Q: The target is RuvA, a subunit of the Holliday junction branch migration complex, from Salinibacter ruber: MIDYVSGTLVDKTTDSALVDVNGLGYRVHVPTSTYKRLPDTDEEVTLHTYHYLREDDESLYGFATKAERTVFETMTGVSRVGPKLALSALSAMTPTELRDHVMEGDKSRLTQISGVGTKTADRLIVELRDRLADLDVLEDTSPLSGGSDARAEARADALEALTELGLSKADAERSIRQVLRDNAGIQSADELVRRALKADQE

The starting binder is an antibody Fv, numbered sequentially along each chain: VH: QVQLQESGPGLVRPSQTLSLTCTVSGYSISSDYYWSWVRQPPGRGLEWIGYIYYSGSTTYNPSLKSRVTMLRDTSKNQFSLRLSSVTAADTAVYYCARDDYYYTSGDTYEPFDYWGQGSLVTVSS VL: DIQMTQSPSSLSASVGDRVTITCRASQSISSYLNWYQQKPGKAPKLLIYAASSLQSGVPSRFSGSGSGTDFTFTISSLQPEDIATYYCQQDYDTPLTFGQGTKVEIK

This is the structural model for those sequences.
């Protein structure tokens, strides 16, 4: 149904985002991990969505990555595993971590999910083991998924800023690549620009 | 109509093994739910012994873990309790019960929704 | 282990009185708290699950509330058939644990 929403972030809370798409305001429920990756209000945002429909309920859930959406859909397709549990799981750990803990039967790590005790962890292991194993084949959200869009945007913004400051595109790209080789975790365009200018001075 | 019935000896000698069987009708023990044993010493409160999940995995009360074994026979739709090295402190009414538990929005669940009638087991010489 | 503490241990009240029983968990159990009624010689009977949800077939004079560590069970108007022992039970983590019980009697 609705596969993604892309628009202006009007409002955010720890569990939701209001996205304006050409005059239509979509209230999208998000895990904490996606909330932490949301931009400031009035900036552009794109969320991968899942349109959750029941006879007495219609909700839109949103995720920073396709892998998170796939996990949500897989979990909510299991009897007695609902949207709140699926969001709590994605708020606590990455798709890869969740799959690995379920496959290993690691109850102690699963109980770190908010509201999950030993009994619920046992159920997650039994019900999800085979379904999450299949996701391993389609997994494209390796350890970098949590920050990859923000990092891509920071690199693009830094490239634009460096070329506005007078570097050729080739020189700007080389400088950014060198900075990221030494500092892979940078997610700020300002920090990339500042370090890239230092590297260019030699 | 889901029904649970306990069966087994009502008298067990000290140091022997207490064995009880719960026969379930109206629902397959391998389809869903937690299948539990709970006991109650005369005039005292309730103590959970353990459960066997429909998958076959078991969890026991740590206070009894060294003496408890629970098994099932899916062909007879039965699950059983074995408690070794019993003493007079193990005298109690033993209940089997079906338990449900999950974490989801909008759904209902009914923990310990069906109980057996209870079976008094006395540990005495 | 999660300890469940009920208060009071026993009470006497008149028919028609409002009866309140409290249950405190030694750590947060969210809303995974159940209430049972047990009459002499009978198995426990589930009255309230998930802290506040009324089990099917249970009279509406029974109610529950609370979340986290502090929970309350209420009989809005005590009836003669409500003479029993009441137990709270946490369903959050194993071992599953019960409160010590509250015996309710008619004056």
């Amino acid at each position: 149904m609705i596969d993604y929403v892309s628009g202006t972030l009007v409002d955010k809370t720890t569990d939701s985002a209001l996205v304006d798409v050409n005059g239509l305001g979509y209230r999208v429920h998000v895990p904490t991990s996606t909330y932490k990756r949301l931009p400031d209000t009035d900036e552009e945002v794109t969320l991968h969505t899942y349109h959750y429909l029941r006879e007495d309920d219609e909700s839109l859930y949103g995720f920073a990555t396709k892998a998170e959406r796939t996990v949500f859909e897989t979990m909510t397709g299991v009897s007695r595993v609902g949207p709140k549990l699926a969001l709590s799981a994605l708020s606590a750990m990455t798709p890869t971590e969740l799959r690995d803990h379920v496959m290993e039967g690691d109850k102690s790590r699963l109980t770190q999910i908010s509201g999950v005790g030993t009994k619920t962890a046992d159920r997650l292991i039994v019900e999800l083991r085979d379904r999450l194993a299949d996701l391993d084949v389609l997994e494209d959200t390796s350890p970098l998924s949590g920050g990859s869009d923000a990092r891509a945007e920071a690199r693009a913004d830094a490239l634009e800023a460096l070329t506005e400051l007078g570097l050729s595109k080739a020189d700007a790209e080389r400088s950014i690549r060198q900075v990221l080789r030494d500092n892979a975790g940078i997610q700020s365009a300002d920090e990339l620009v500042r370090r890239a200018l230092k590297a260019d001075q030699e | 109509q889901v029904q649970l019935q306990e069966s087994g000896p009502g008298l067990v000698r000290p140091s022997q093994t207490l064995s009880l069987t719960c026969t379930v009708s109206g629902y397959s023990i391998s389809s869903d739910y937690y299948w539990s044993w709970v006991r109650q010493p005369p005039g005292r409160g309730l103590e959970w012994i353990g459960y066997i999940y429909y998958s076959g995995s078991t969890t026991y009360n740590p206070s009894l873990k060294s003496r408890v074994t629970m098994l099932r026979d899916t062909s007879k739709n039965q699950f059983s309790l074995r408690l070794s090295s019993v003493t007079a402190a193990d005298t109690a009414v033993y209940y089997c019960a079906r338990d449900d538990y999950y974490y989801t929005s909008g759904d209902t669940y009914e923990p310990f929704d069906y109980w057996g009638q209870g079976s008094l087991v006395t540990v005495s010489s | 282990d999660i300890q469940m503490t009920q208060s009071p241990s026993s009470l006497s009240a008149s028919v028609g009185d409002r009866v309140t029983i409290t249950c405190r968990a030694s750590q947060s159990i969210s809303s995974y708290l159940n209430w049972y009624q047990q009459k002499p010689g009978k198995a426990p009977k589930l009255l309230i699950y998930a802290a506040s949800s009324l089990q099917s077939g249970v009279p509406s004079r029974f109610s529950g509330s609370g979340s986290g560590t502090d929970f309350t069970f209420t009989i809005s108007s005590l009836q003669p058939e409500d003479i029993a022992t009441y137990y709270c039970q946490q369903d959050y983590d194993t071992p599953l644990t019960f409160g010590q019980g509250t015996k309710v009697e008619i004056k």

What is the site like?

A: RuvA presents a loop at S79 to G82, followed by helical P83 to L85, and another at G115 to G117, followed by a helix bearing T118, K119, D122, R123, V126 and E127. Strand residues Y52, R54 and D57 also belong to it. All structures and binding outcomes here are computed, not measured.

Q: What does VH T104->P/E110->N do?

A: It is predicted to be probably deleterious, so the start remains the baseline. These CDR-H3 swaps restrict the backbone and remove a negative charge, but neither design can be placed reliably on RuvA, so contacts offer no explanation.

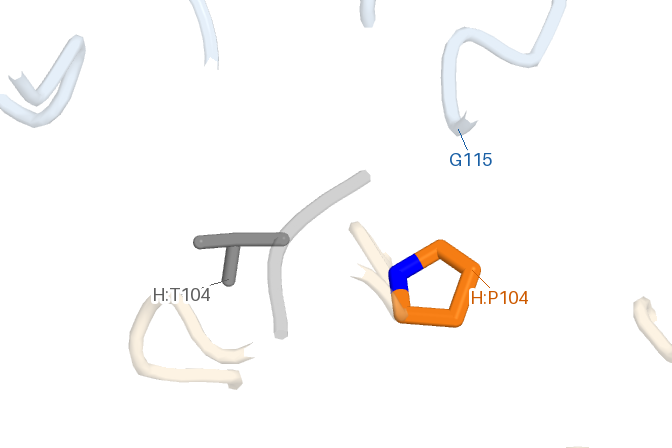
VH T104->P near RuvA G115, with the old binder overlaid on the new pose, the old side chain gray, the new orange and the target blue. Dashes in these pictures mark polar contacts in a single prediction; the text counts only contacts that most of the models share.

Q: And VH S105->G/T108->Y with VL D91->H?

A: This variant is predicted to be strongly beneficial and becomes the baseline. A credible pose emerges, with VH Y108 in CDR-H3 lying against RuvA R80, V81 and G82 and hydrogen-bonding to R54. VH G105 only grazes RuvA K84, as VL H91 in CDR-L3 does RuvA K119. Tyrosine plausibly covers more of the loop than threonine could, though no swap is isolated.

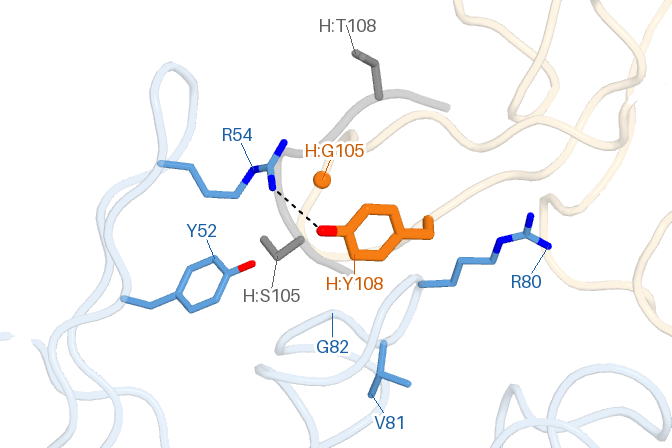
VH T108->Y/S105->G with RuvA Y52, R54 and R80 to G82, the old binder overlaid on the new pose.

Q: How about VH Y34->E/G106->Q/E110->D with VL Y32->Q?

A: The prediction is slightly deleterious, and the baseline stands. VH Q106 adds hydrogen bonds to RuvA S59 and Y61, while VH D110 and VL Q32 preserve their predecessors' contacts. In CDR-H1, VH E34 forms a salt bridge with RuvA R80 but gives up tyrosine's packing against R80 and K119 and its hydrogen bond to R123. That loss may outweigh the gains.

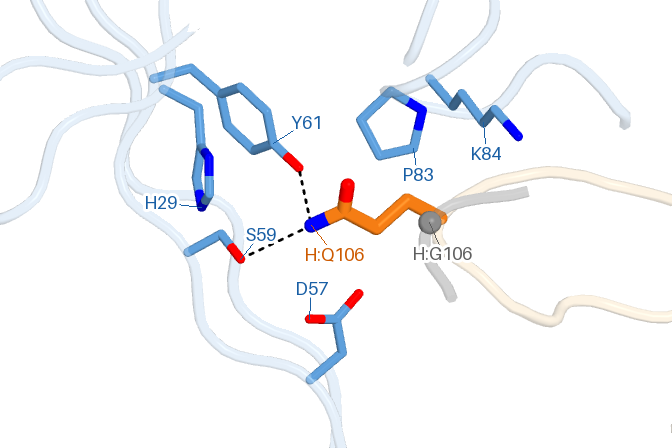
VH G106->Q among RuvA S59, Y61, P83 and K84.

Q: What comes of VH G105->S/P111->A/Y114->I with VL H91->S?

A: It is predicted to be slightly beneficial, and all four swaps carry forward. VH 105 and VL 91 still only brush the target, and VH 111 and 114 make no lasting contact. Elsewhere, VH D107 and VL Y92 gain hydrogen bonds to RuvA's backbone while VL Y32 loses one, so the effect may come indirectly from loop shape.

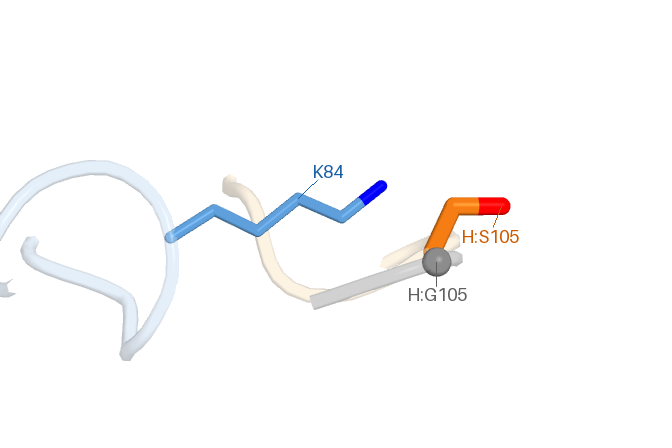
VH G105->S beside RuvA K84.

Q: What about VH T59->Y/E110->D with VL S91->H?

A: This is predicted to be neutral and is not kept. VH Y59 in CDR-H2 now rests against RuvA T118, and VL H91 hydrogen-bonds to RuvA K119. The shorter VH D110 retains salt bridges to RuvA R80 and K119 but loses R123, so gains and losses may cancel.

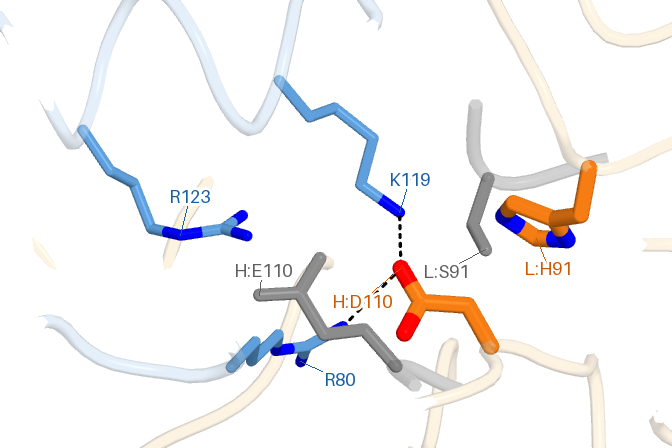
VH E110->D and VL S91->H with RuvA R80, K119 and R123.

Q: And VH D107->E/E110->D with VL S91->H?

A: The predicted effect is again neutral, leaving the baseline unchanged. VH E107 still lies against RuvA K84 but lacks aspartate's hydrogen bond to the L85 backbone. VH D110 pairs with all three basic residues, and VL H91 bonds to RuvA K119. Both acidic swaps conserve charge, which may explain the tolerance.

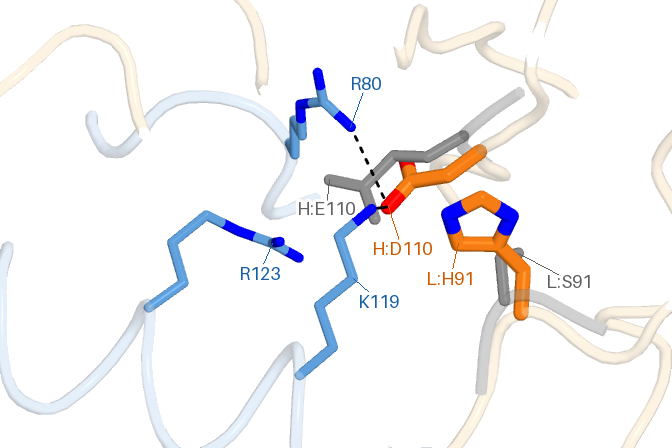
VH E110->D and VL S91->H beside RuvA R80, K119 and R123.

Q: How does VH S105->G with VL S91->H fare?

A: It is predicted to be deleterious and is dropped. VH 105 skims RuvA K84 either way, and VL H91 gains a hydrogen bond to RuvA K119. However, VH E110 loses its salt bridge to RuvA R80, and VH Y53 and Y54 lose packing against RuvA V126 and E127. Both swaps also appear in a beneficial variant, so the cost seems to depend on context.

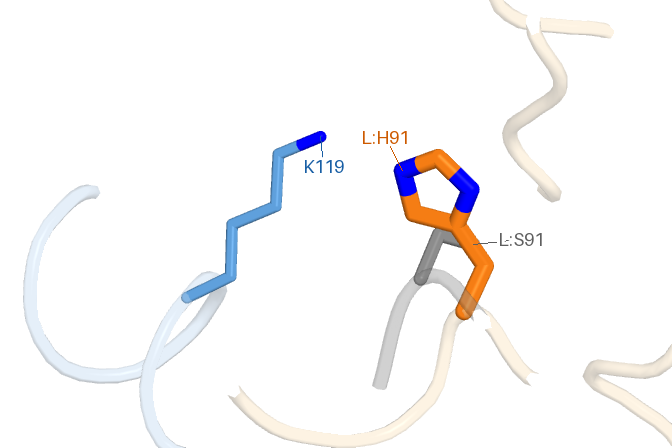
VL S91->H next to RuvA K119.

Q: What does VH E110->D do alone?

A: It is neutral in the predictions, so the baseline holds. Aspartate keeps the salt bridges to RuvA K119 and R123 but not R80, which VH Y53 now contacts. Either acid appears to serve.

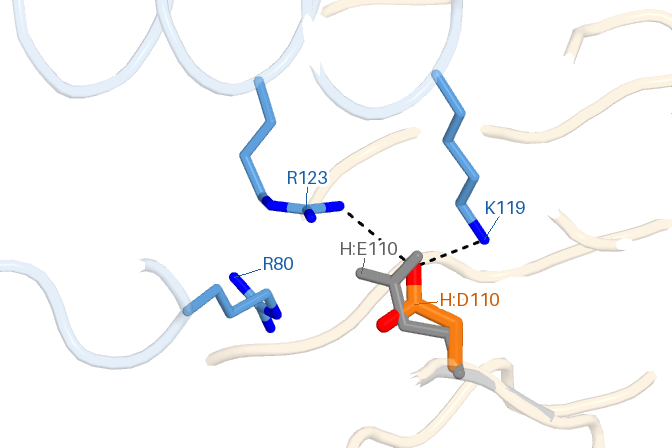
VH E110->D with RuvA R80, K119 and R123.

Q: And VH E110->D with VL S91->H/T94->Y?

A: This combination is predicted to be slightly beneficial and becomes the baseline. VH D110 keeps glutamate's contacts, and VL H91 hardly meets the target. In CDR-L3, VL Y94 gives up threonine's side-chain hydrogen bond to RuvA T118 but keeps the backbone one, and its packing extends from K119 to T118 and D122. The ring's broader coverage of the helix may be what helps.

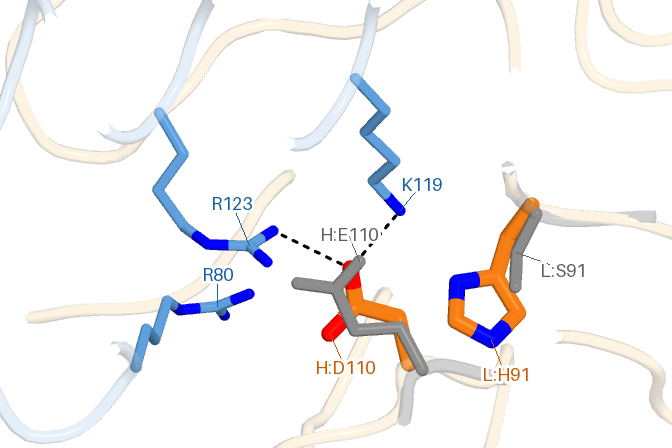
VH E110->D and VL S91->H near RuvA R80, K119 and R123.

Q: What happens with VH S55->R/S105->G/Y109->W?

A: The variant is predicted to be neutral and is set aside. In CDR-H2, VH R55 hydrogen-bonds to the backbone of RuvA V126, a residue serine only grazed, and forms a salt bridge with E127. VH 105 stays marginal, and VH 109 has no stable contact. Losses elsewhere, including the salt bridge from VH D32 to RuvA R80, may offset the gain.

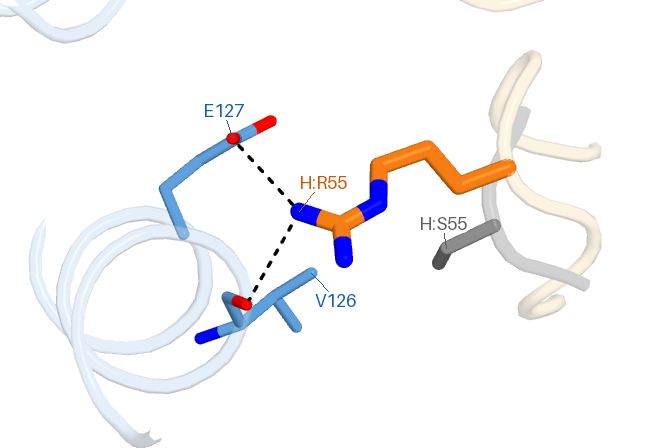
VH S55->R beside RuvA V126 and E127.

Q: What about the reversal VL Y94->T?

A: It is predicted to be slightly deleterious, so tyrosine stays. Threonine recovers its hydrogen bond to RuvA T118 but no longer packs against T118 or D122. This lone swap suggests that covering the helix is worth a little more than that bond.

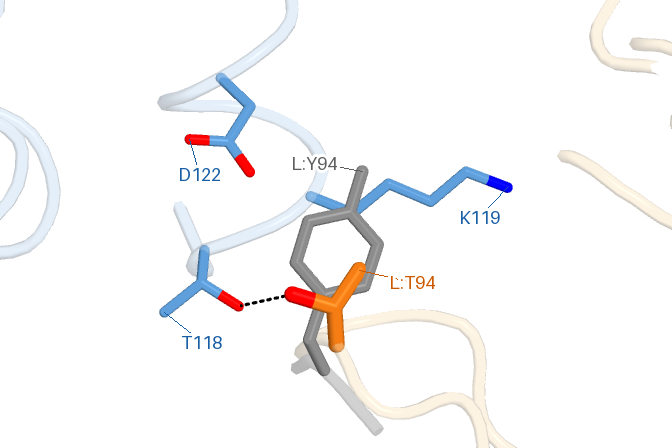
VL Y94->T with RuvA T118, K119 and D122.

Q: And VH Y34->M with VL Y94->Q?

A: The pair is predicted to be deleterious and is not adopted. VH M34 scarcely reaches RuvA R80 and K119, where tyrosine packed, and VL Q94 holds RuvA T118 and K119 but loses D122. Flat rings probably suit the long arginine and lysine side chains better than these flexible replacements, though the two effects cannot be separated.

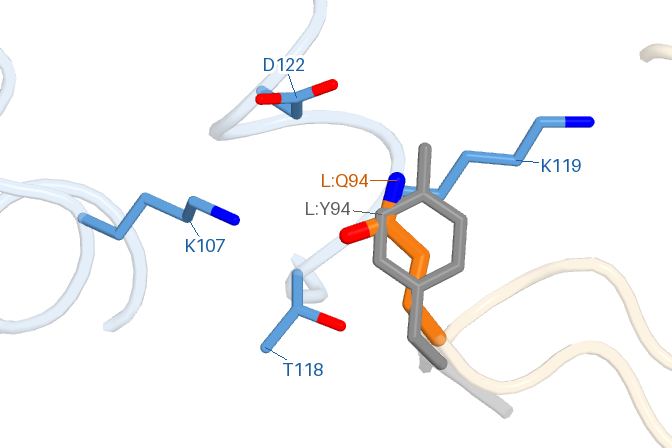
VL Y94->Q with RuvA K107, T118, K119 and D122.

Q: How does VH Y109->W with VL Y32->W compare?

A: The prediction is neutral, and the baseline stays. VL W32 in CDR-L1 turns a glancing contact with RuvA G115 into a hydrogen bond to its backbone, while VH 109 still makes no steady contact. Larger rings seem to add little here.

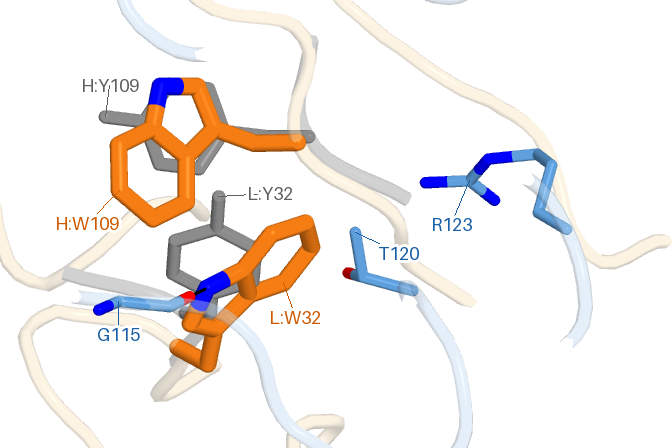
VL Y32->W and VH Y109->W with RuvA G115, T120 and R123.

Q: And VH S55->R/Y109->W?

A: This too is predicted to be neutral and is not retained. Unlike serine, VH R55 bonds to the RuvA V126 backbone and forms salt bridges with E127 and D130, while VH W109 remains unengaged. VH Y34 loses its packing against RuvA K119. The new charge pairs may barely repay the cost of shedding water and ordering arginine.

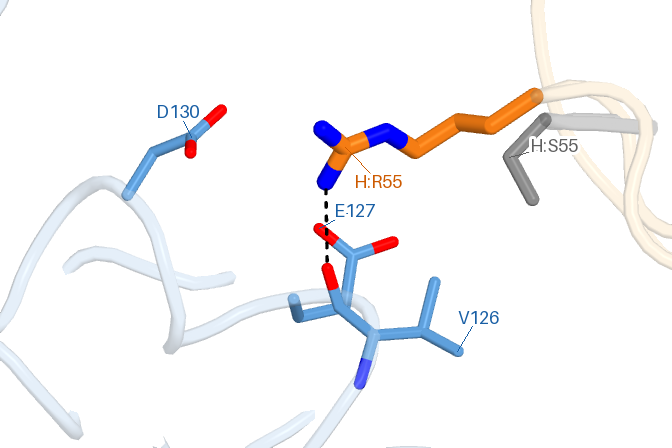
VH S55->R with RuvA V126, E127 and D130.

Q: Which design comes out best?

A: The one carrying VH T108->Y/E110->D/P111->A/Y114->I and VL D91->H/T94->Y. Together these swaps are predicted to be strongly beneficial relative to the start, with a confidently modelled interface.

Its sequence is: VH: QVQLQESGPGLVRPSQTLSLTCTVSGYSISSDYYWSWVRQPPGRGLEWIGYIYYSGSTTYNPSLKSRVTMLRDTSKNQFSLRLSSVTAADTAVYYCARDDYYYTSGDYYDAFDIWGQGSLVTVSS VL: DIQMTQSPSSLSASVGDRVTITCRASQSISSYLNWYQQKPGKAPKLLIYAASSLQSGVPSRFSGSGSGTDFTFTISSLQPEDIATYYCQQHYDYPLTFGQGTKVEIK

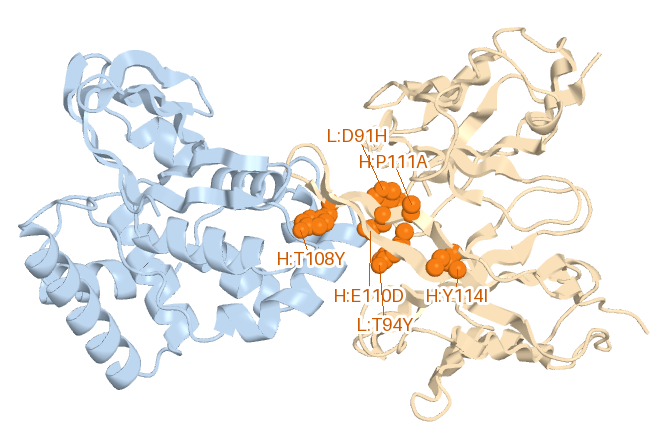
The final complex, with RuvA pale blue, the binder pale orange and side chains that differ from the start as orange spheres.

Q: What does this target want from a binder?

A: The predictions favor acids and tyrosines around RuvA's basic R80, K119 and R123. VH D32, D99 and either acid at 110 supply salt bridges, while VH Y34, Y51 and Y101 provide packing. VH Y108 covers RuvA's S79 to G82 loop, VH Y103 reaches the strand residues, and VH Y53 and Y54 hydrogen-bond to RuvA E127. VL Y92 to Y94 hold the region around RuvA T118, partly through backbone hydrogen bonds, with tyrosine slightly preferred to threonine at VL 94.

They argue against replacing VH Y34, although that evidence comes from combined swaps, and against adding VH S105->G and VL S91->H together while VH 110 is glutamate and VH 111 alanine. Arginine at VH 55 and tryptophan at VH 109 or VL 32 bring no predicted gain, so an extra contact or a bigger ring is not reason enough for a swap.